Mutations in a nanobody modelled against a Bacteroidales SiaC family protein

The starting design was a nanobody (VHH) of 115 residues, which lay against a mainly helical face of its target, a SiaC family regulatory phosphoprotein domain-containing protein from Bacteroidales. All structures and binding outcomes here came from computational prediction, and none was measured.

Target sequence, possibly one domain of the protein: MDKLFWEGTETTPQVLLDPESQKYEIKGRSFPEDPVEFYQPIFEWIDNNLPEIDHKIIMDMYIEYFNSSSNRMILLIMKKLEEHLMHGKDIHIKWNYDDEEVLGDGQMYSSLIKIPFELNEVSV

Starting nanobody: QVQLQESGGGLVQPGGSLRLSCAASGSSVSDYVMGWYRQPPGKQREWVATINMNGRLFYADSVKGRFAISRDNAKNTVYLQMNDLKPEDTAVYYCNAASLDYSSWGQGTQVTVSS

The predicted pose of the binder on its target:
Amino acid sequence: MDKLFWEGTETTPQVLLDPESQKYEIKGRSFPEDPVEFYQPIFEWIDNNLPEIDHKIIMDMYIEYFNSSSNRMILLIMKKLEEHLMHGKDIHIKWNYDDEEVLGDGQMYSSLIKIPFELNEVSV
Amino acid sequence: QVQLQESGGGLVQPGGSLRLSCAASGSSVSDYVMGWYRQPPGKQREWVATINMNGRLFYADSVKGRFAISRDNAKNTVYLQMNDLKPEDTAVYYCNAASLDYSSWGQGTQVTVSS
Repeated sequence: MDKLFWEGTETTPQVLLDPESQKYEIKGRSFPEDPVEFYQPIFEWIDNNLPEIDHKIIMDMYIEYFNSSSNRMILLIMKKLEEHLMHGKDIHIKWNYDDEEVLGDGQMYSSLIKIPFELNEVSV
Repeated sequence: QVQLQESGGGLVQPGGSLRLSCAASGSSVSDYVMGWYRQPPGKQREWVATINMNGRLFYADSVKGRFAISRDNAKNTVYLQMNDLKPEDTAVYYCNAASLDYSSWGQGTQVTVSS
């Protein structure tokens, strides 16, 4: 099982997917110029690593701002996690928000997938 | 397009209860993420509760255990049952219907909690 990590930039979130520490985080701002290229390693990581994980996975997400193309990529990440949930993995999403728009996106995602959601208000 | 009309607001003493109604027309409430928001005097609007399209319920921490959102598809109406009301619950309460590309708001109903 591999660790995936890169630091956030002004336009891309920090990503930490680490089975050893049991931390699964995508946090920051998301409006990359090529969203498919940015998010593709996350899709590949999930498919290559989640089958070997036997502990509860809490995907901890805090995306302070994201554009519509990132919205689609985030939904695709959640749908890929849902495939693994349907095959018996224990997956939960923690959706952090600091305003109504981010809250609304999390509520909408929870309507489109079966993964258990927690909506968590973040103090600024 | 969906139109929303809130009702059920009023003056109530601390510890009291109210039930707000949000009647929808033009579309079914089950096609939207339905929510209640409130705007306290002199403050920004804040989220209260949500019922999503598949019936999941979400609440702001400040109202958990006291408020309950529900949906009646036959009446095309969403409710907010508010129990154990406190002065800080005083606000204009708004109903919201949202989808990926669309959002509609009601005109609001005043709730005043005062002794």

Numbering is sequential along each chain, without an antibody scheme. In the framework, Tyr37 and Arg45 met target Glu100, the arginine through a salt bridge, and Trp47 rested on target Leu103. Val33 of CDR1, Met53 of CDR2 and Leu100 of CDR3 gathered around target Met108. CDR2 also formed hydrogen bonds along that helix and beyond its end, while its Phe58 reached target Phe117 and Leu119. Each mutant was made from the running best, initially this design, and compared with it.

The first mutation was Asn52 to Leu in CDR2, where the asparagine hydrogen-bonded to target Ser110 and lay against Ser111. Computed binding went down, and the mutant was dropped. It had no reliable placement on the target, perhaps because leucine offers the serines no polar partner.

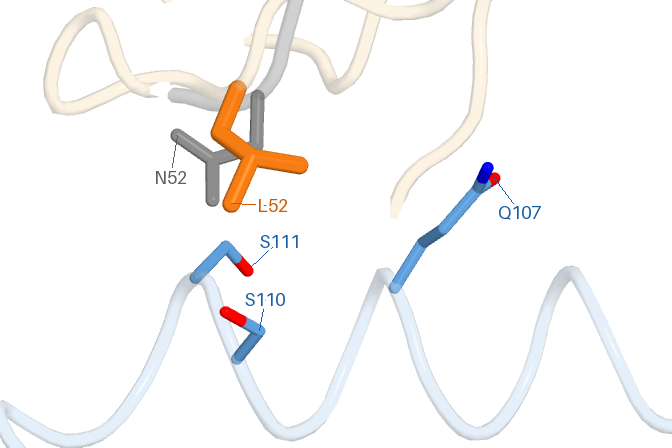
Asn52 to Leu near target Gln107, Ser110 and Ser111, with the old side chain gray, the new one orange and the target's residues blue. In every panel, a dashed line is a polar contact in that particular model; the text goes by what most predictions agree on, which may be fewer bonds.

Val33 to Thr altered the CDR1 residue resting on target Met108. This mutant came out behind in the prediction, and its position was also uncertain. Threonine has nearly the shape of valine, so the likely cost was a hydroxyl beside the nonpolar methionine.

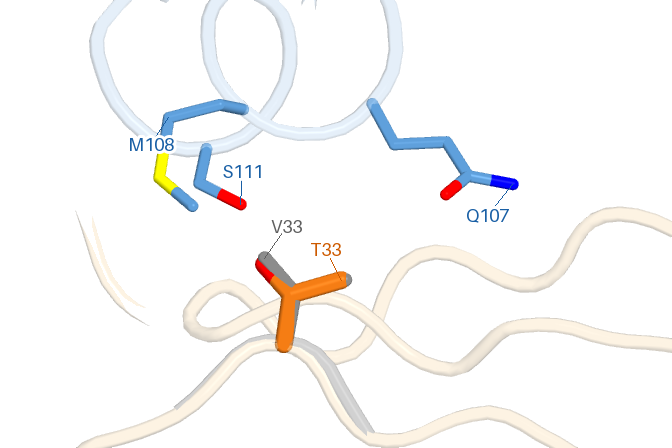
Val33 to Thr, laid onto the earlier design's pose, near target Gln107, Met108 and Ser111.

Leu100 of CDR3, which touched only target Met108, was changed to Trp. Computed binding went up sharply, and the mutant became the running best. The indole spread across target Asn71, Asp105, Met108, Tyr109 and Leu112, apparently covering surface that leucine could not reach. Elsewhere, Trp47 gained target Leu119, and Asn52 bonded to the backbone of target Ser110.

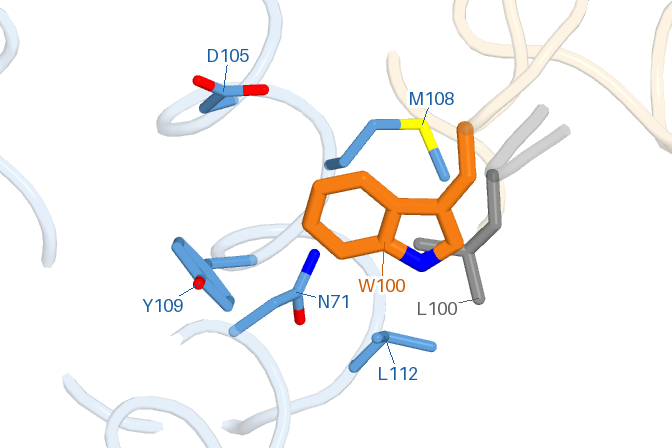
Leu100 to Trp among target Asn71, Asp105, Met108, Tyr109 and Leu112.

The neighboring Ser99, which only grazed target Met108, was replaced by Thr. The mutation was computed to be favorable and was kept. Threonine made the same marginal contact, so the contacts did not explain the gain.

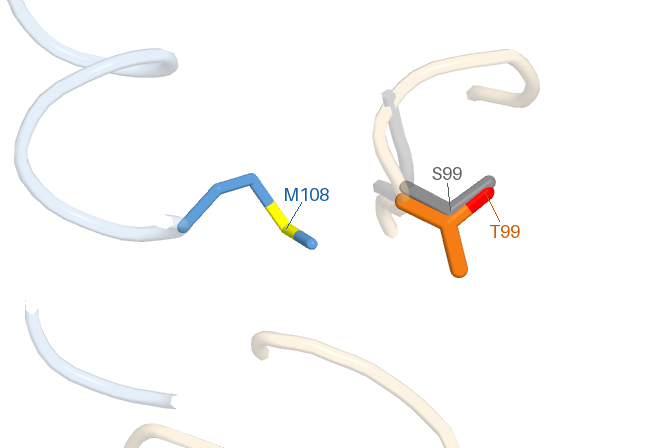
Ser99 to Thr beside target Met108.

The next mutant combined Thr50 to Ser and Arg56 to Gln in CDR2. Thr50 lay against target Gln107 and hydrogen-bonded to it, while Arg56 bonded to the backbone of target Ile113, Lys114 and Ile115 and leaned on Lys114. The pair came out ahead in the prediction, and both were carried forward. Ser50 kept the bond to Gln107, whereas Gln56 merely brushed target Ser110. Asn54 now met target Ser111 and bonded to its backbone, and Val33 lost target Met108. Removing a positive charge near the lysine may have helped, but neither mutation was tested alone.

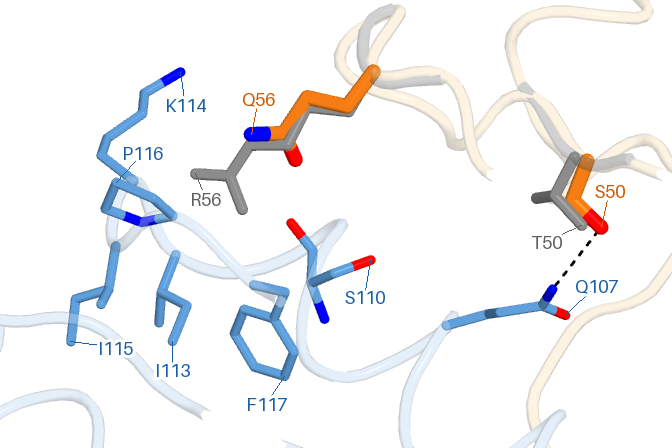
Arg56 to Gln and Thr50 to Ser, with target Gln107, Ser110 and Ile113 through Phe117.

Ala98 in CDR3, which scarcely reached target Met108, was mutated to Tyr. Computed binding went up, making this the running best. The tyrosine lay along target Glu101, Gly104, Asp105 and Met108, and hydrogen-bonded to Asp105 and the Glu101 backbone. Gly104, having no side chain, probably left room for a flat ring against the helix. Val33 and Thr99 also settled onto Met108, and framework Trp105 onto target Glu100.

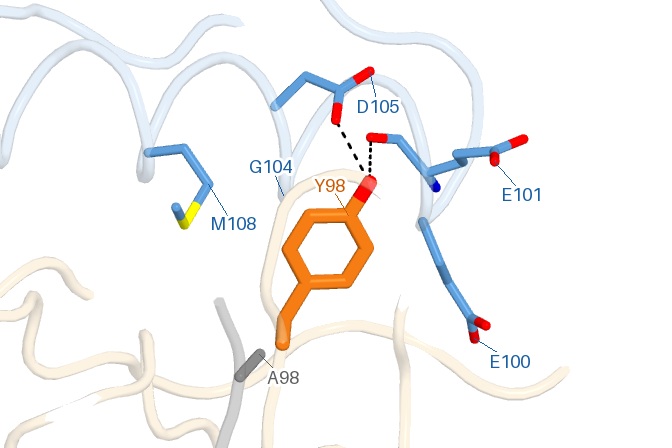
Ala98 to Tyr with target Glu100, Glu101, Gly104, Asp105 and Met108.

Ser50 to Gly removed the hydroxyl that bonded to target Gln107. Computed binding was essentially unchanged, and serine stayed. Glycine hardly touched Gln107, but Phe58 gained contact with it and with target Ser110, possibly compensating for the loss.

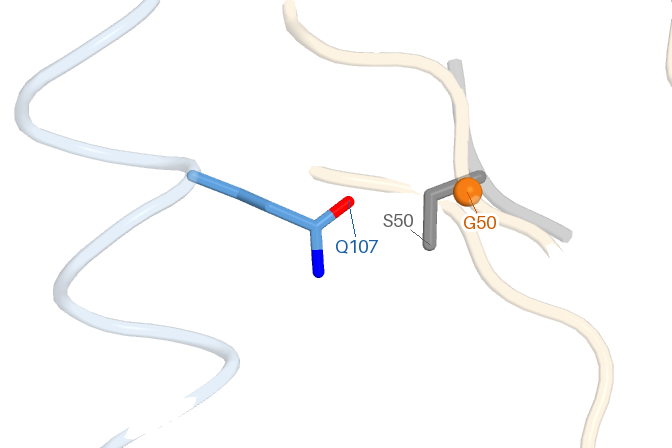
Ser50 to Gly beside target Gln107.

Phe58, the CDR2 ring lying on target Phe117 and Leu119, was exchanged for His. This was computed to be unfavorable. Histidine held Leu119 but lost Phe117, and Tyr98 lost its packing against target Glu101 and Asp105. A smaller, more polar ring was presumably a poorer match for this hydrophobic patch.

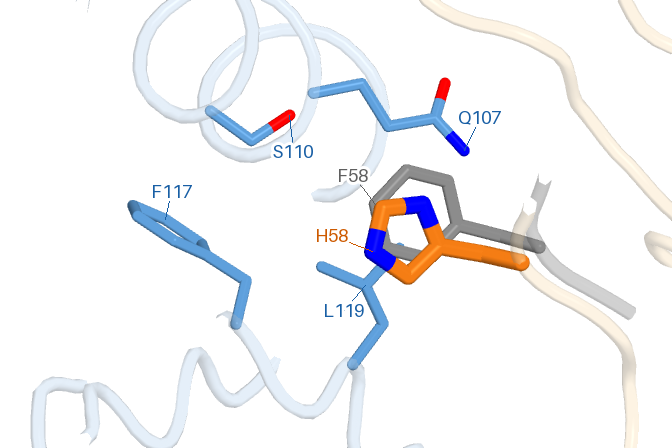
Phe58 to His near target Gln107, Ser110, Phe117 and Leu119.

Ser50, still hydrogen-bonded to target Gln107, was then changed to Asn. The mutant came out about level in the prediction and was not adopted. Asn50 touched Gln107 without bonding to it, as did Phe58. Together with the glycine mutant, this suggested that the hydrogen bond was dispensable.

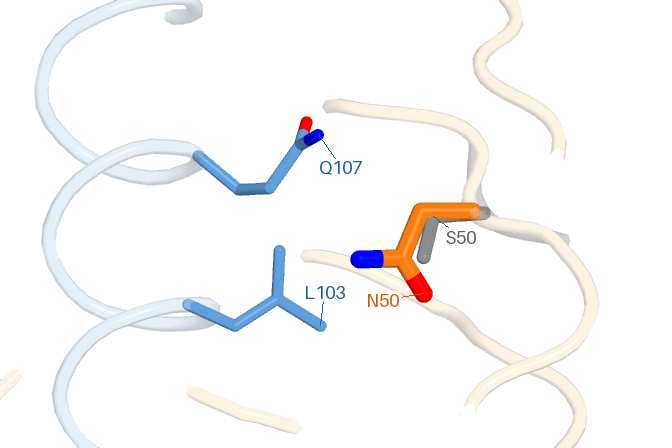
Ser50 to Asn near target Leu103 and Gln107.

Val33, by now in contact with target Gln107 and Met108, was replaced by Tyr. Computed binding went down steeply, and no dependable pose emerged. The ring was probably too large for a site so close to the helix.

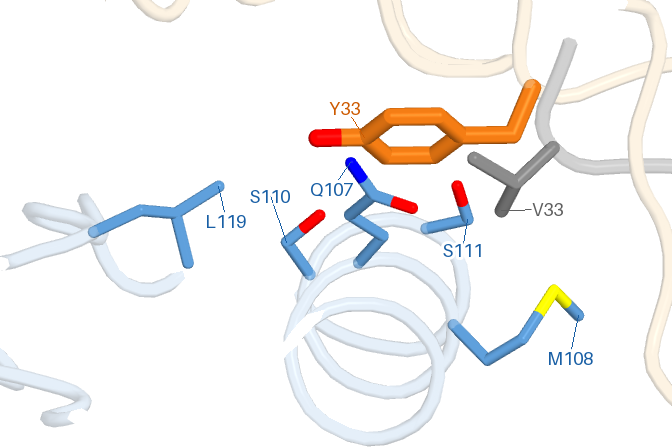
Val33 to Tyr with target Gln107, Met108, Ser110, Ser111 and Leu119.

Trp100 to Leu restored the original residue where the indole covered target Asn71, Asp105, Met108 and Tyr109. The mutant came out far behind in the prediction. Leucine reached only Asp105 and Met108, and Tyr98 lost packing on target Glu101 and Asp105. The tryptophan thus seemed both to supply its own contacts and to help seat the tyrosine.

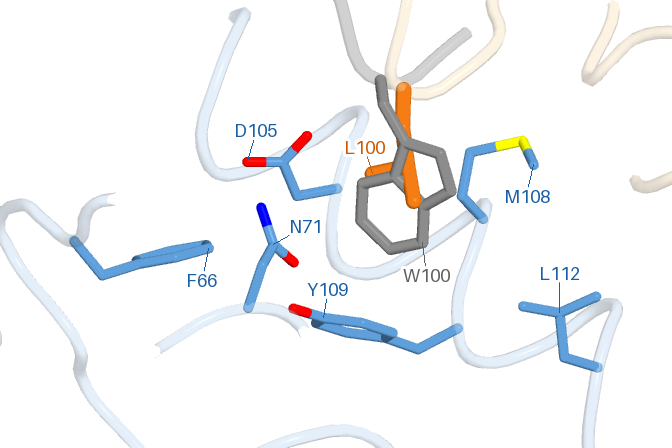
Trp100 to Leu among target Phe66, Asn71, Asp105, Met108, Tyr109 and Leu112.

Thr99, which now rested on target Met108, was mutated to Asn. The change was computed to be roughly neutral, and threonine was retained. Asparagine kept the same contact, suggesting some latitude here.

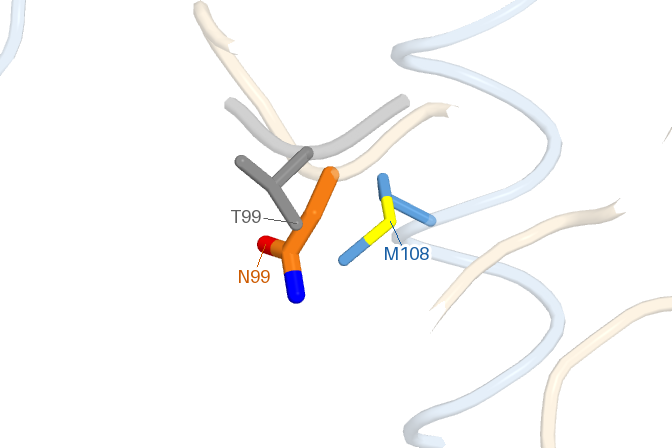
Thr99 to Asn beside target Met108.

Val33 to Leu was paired with Tyr98 to His. The valine touched target Gln107 and Met108, and the tyrosine ran from target Glu101 to Met108, bonding to Asp105 and the Glu101 backbone. Computed binding went down. Leu33 added target Gly104, while His98 kept the Asp105 bond but lost the one to Glu101. Asn52 traded its bond with target Ser110 for one to the Gln107 backbone, and Gln56 took up Ser110. Tyr37 and Trp47 lost target Leu103 and Leu119, respectively. Either the bulkier leucine or the shorter ring could have unsettled the fit.

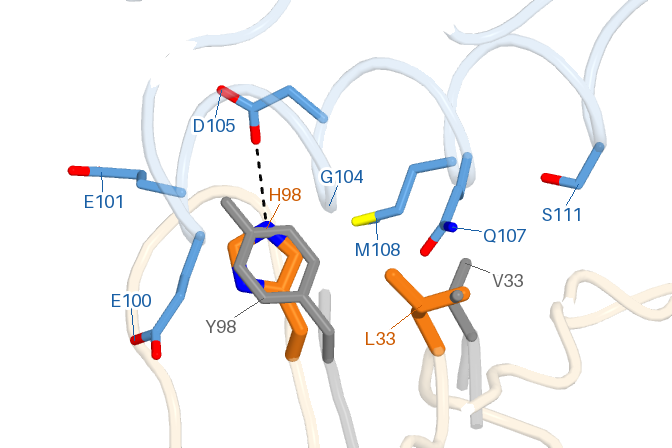
Tyr98 to His and Val33 to Leu, with target Glu101, Gly104, Asp105, Gln107 and Met108.

Phe58 to Ile and Tyr98 to Gly together replaced the ring on target Phe117 and Leu119 and the ring along target Glu101 to Met108. The combination was computed to be strongly unfavorable. Ile58 kept only Leu119, and Gly98 made just a glancing contact with Met108. Val33 and Thr99 also lost Met108, Tyr37 lost target Glu100, and Asp61 came near the like-charged target Glu118, although Asn54 gained a bond to the target Ile113 backbone. Lost aromatic packing was the likely cause, but the blame could not be divided between the two positions.

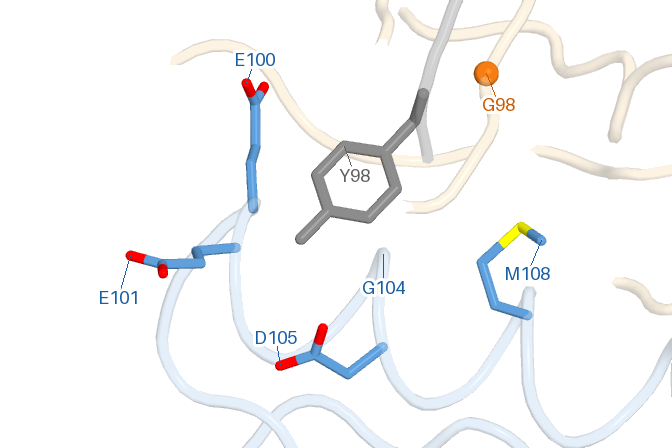
Tyr98 to Gly with target Glu100, Glu101, Gly104, Asp105 and Met108.

Another mutant combined Val33 to Pro, at the contact with target Gln107 and Met108, and Asn54 to Asp, where the CDR2 asparagine touched target Ser111 and bonded to its backbone. It came out far behind in the prediction and could not be placed with confidence. Proline may have distorted CDR1, or aspartate may have failed because its side chain cannot donate a hydrogen bond.

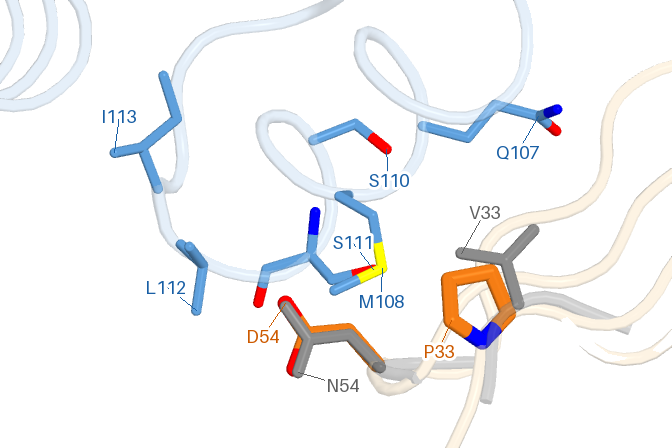
Asn54 to Asp and Val33 to Pro, laid onto the earlier design's pose, with target Gln107, Met108 and Ser110 through Ile113.

Asn52 to Ser shortened the side chain that bonded to target Ser110 and touched Ser111. Computed binding went down by a wide margin. Serine kept the Ser111 contact but lost the bond, while Phe58 gained target Gln107. With the leucine result, this suggested that the position needs both the polarity and the reach of asparagine.

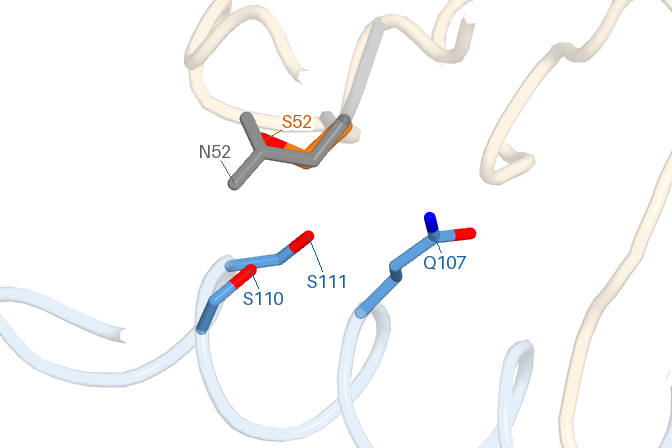
Asn52 to Ser near target Gln107, Ser110 and Ser111.

The best design overall carried Thr50 to Ser, Arg56 to Gln, Ala98 to Tyr, Ser99 to Thr and Leu100 to Trp. It came out far ahead of the start in the prediction, with a confidently modelled interface.

Final nanobody: QVQLQESGGGLVQPGGSLRLSCAASGSSVSDYVMGWYRQPPGKQREWVASINMNGQLFYADSVKGRFAISRDNAKNTVYLQMNDLKPEDTAVYYCNAYTWDYSSWGQGTQVTVSS

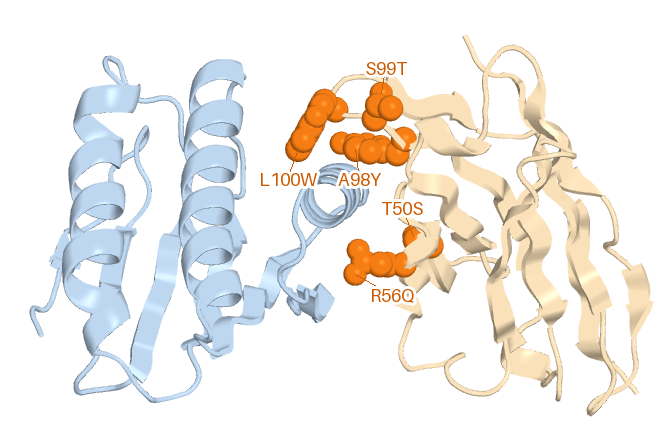
The whole final complex, with the target pale blue, the nanobody pale orange and the side chains that differ from the start as orange spheres.

Against this target, the predictions favored large aromatic CDR3 side chains on the helix bearing Met108: Trp100 extending to target Asn71 and Tyr109, and Tyr98 lying over target Gly104 with hydrogen bonds to Glu101 and Asp105. They also favored a compact, nonpolar Val33 beside Met108, the Asn52 amide at target Ser110, and the hydrophobic Phe58 ring on target Phe117 and Leu119. The contacts of Tyr37, Arg45, Trp47 and Met53 were present in the final design but were never tested by mutation. Position 50 accepted serine, glycine or asparagine, position 99 did better with threonine than serine and also accepted asparagine, and the backbone bonds of Arg56 appeared expendable. The predictions argued against shrinking the aromatic residues, placing a polar or bulky side chain at position 33, or giving up the asparagine at position 52.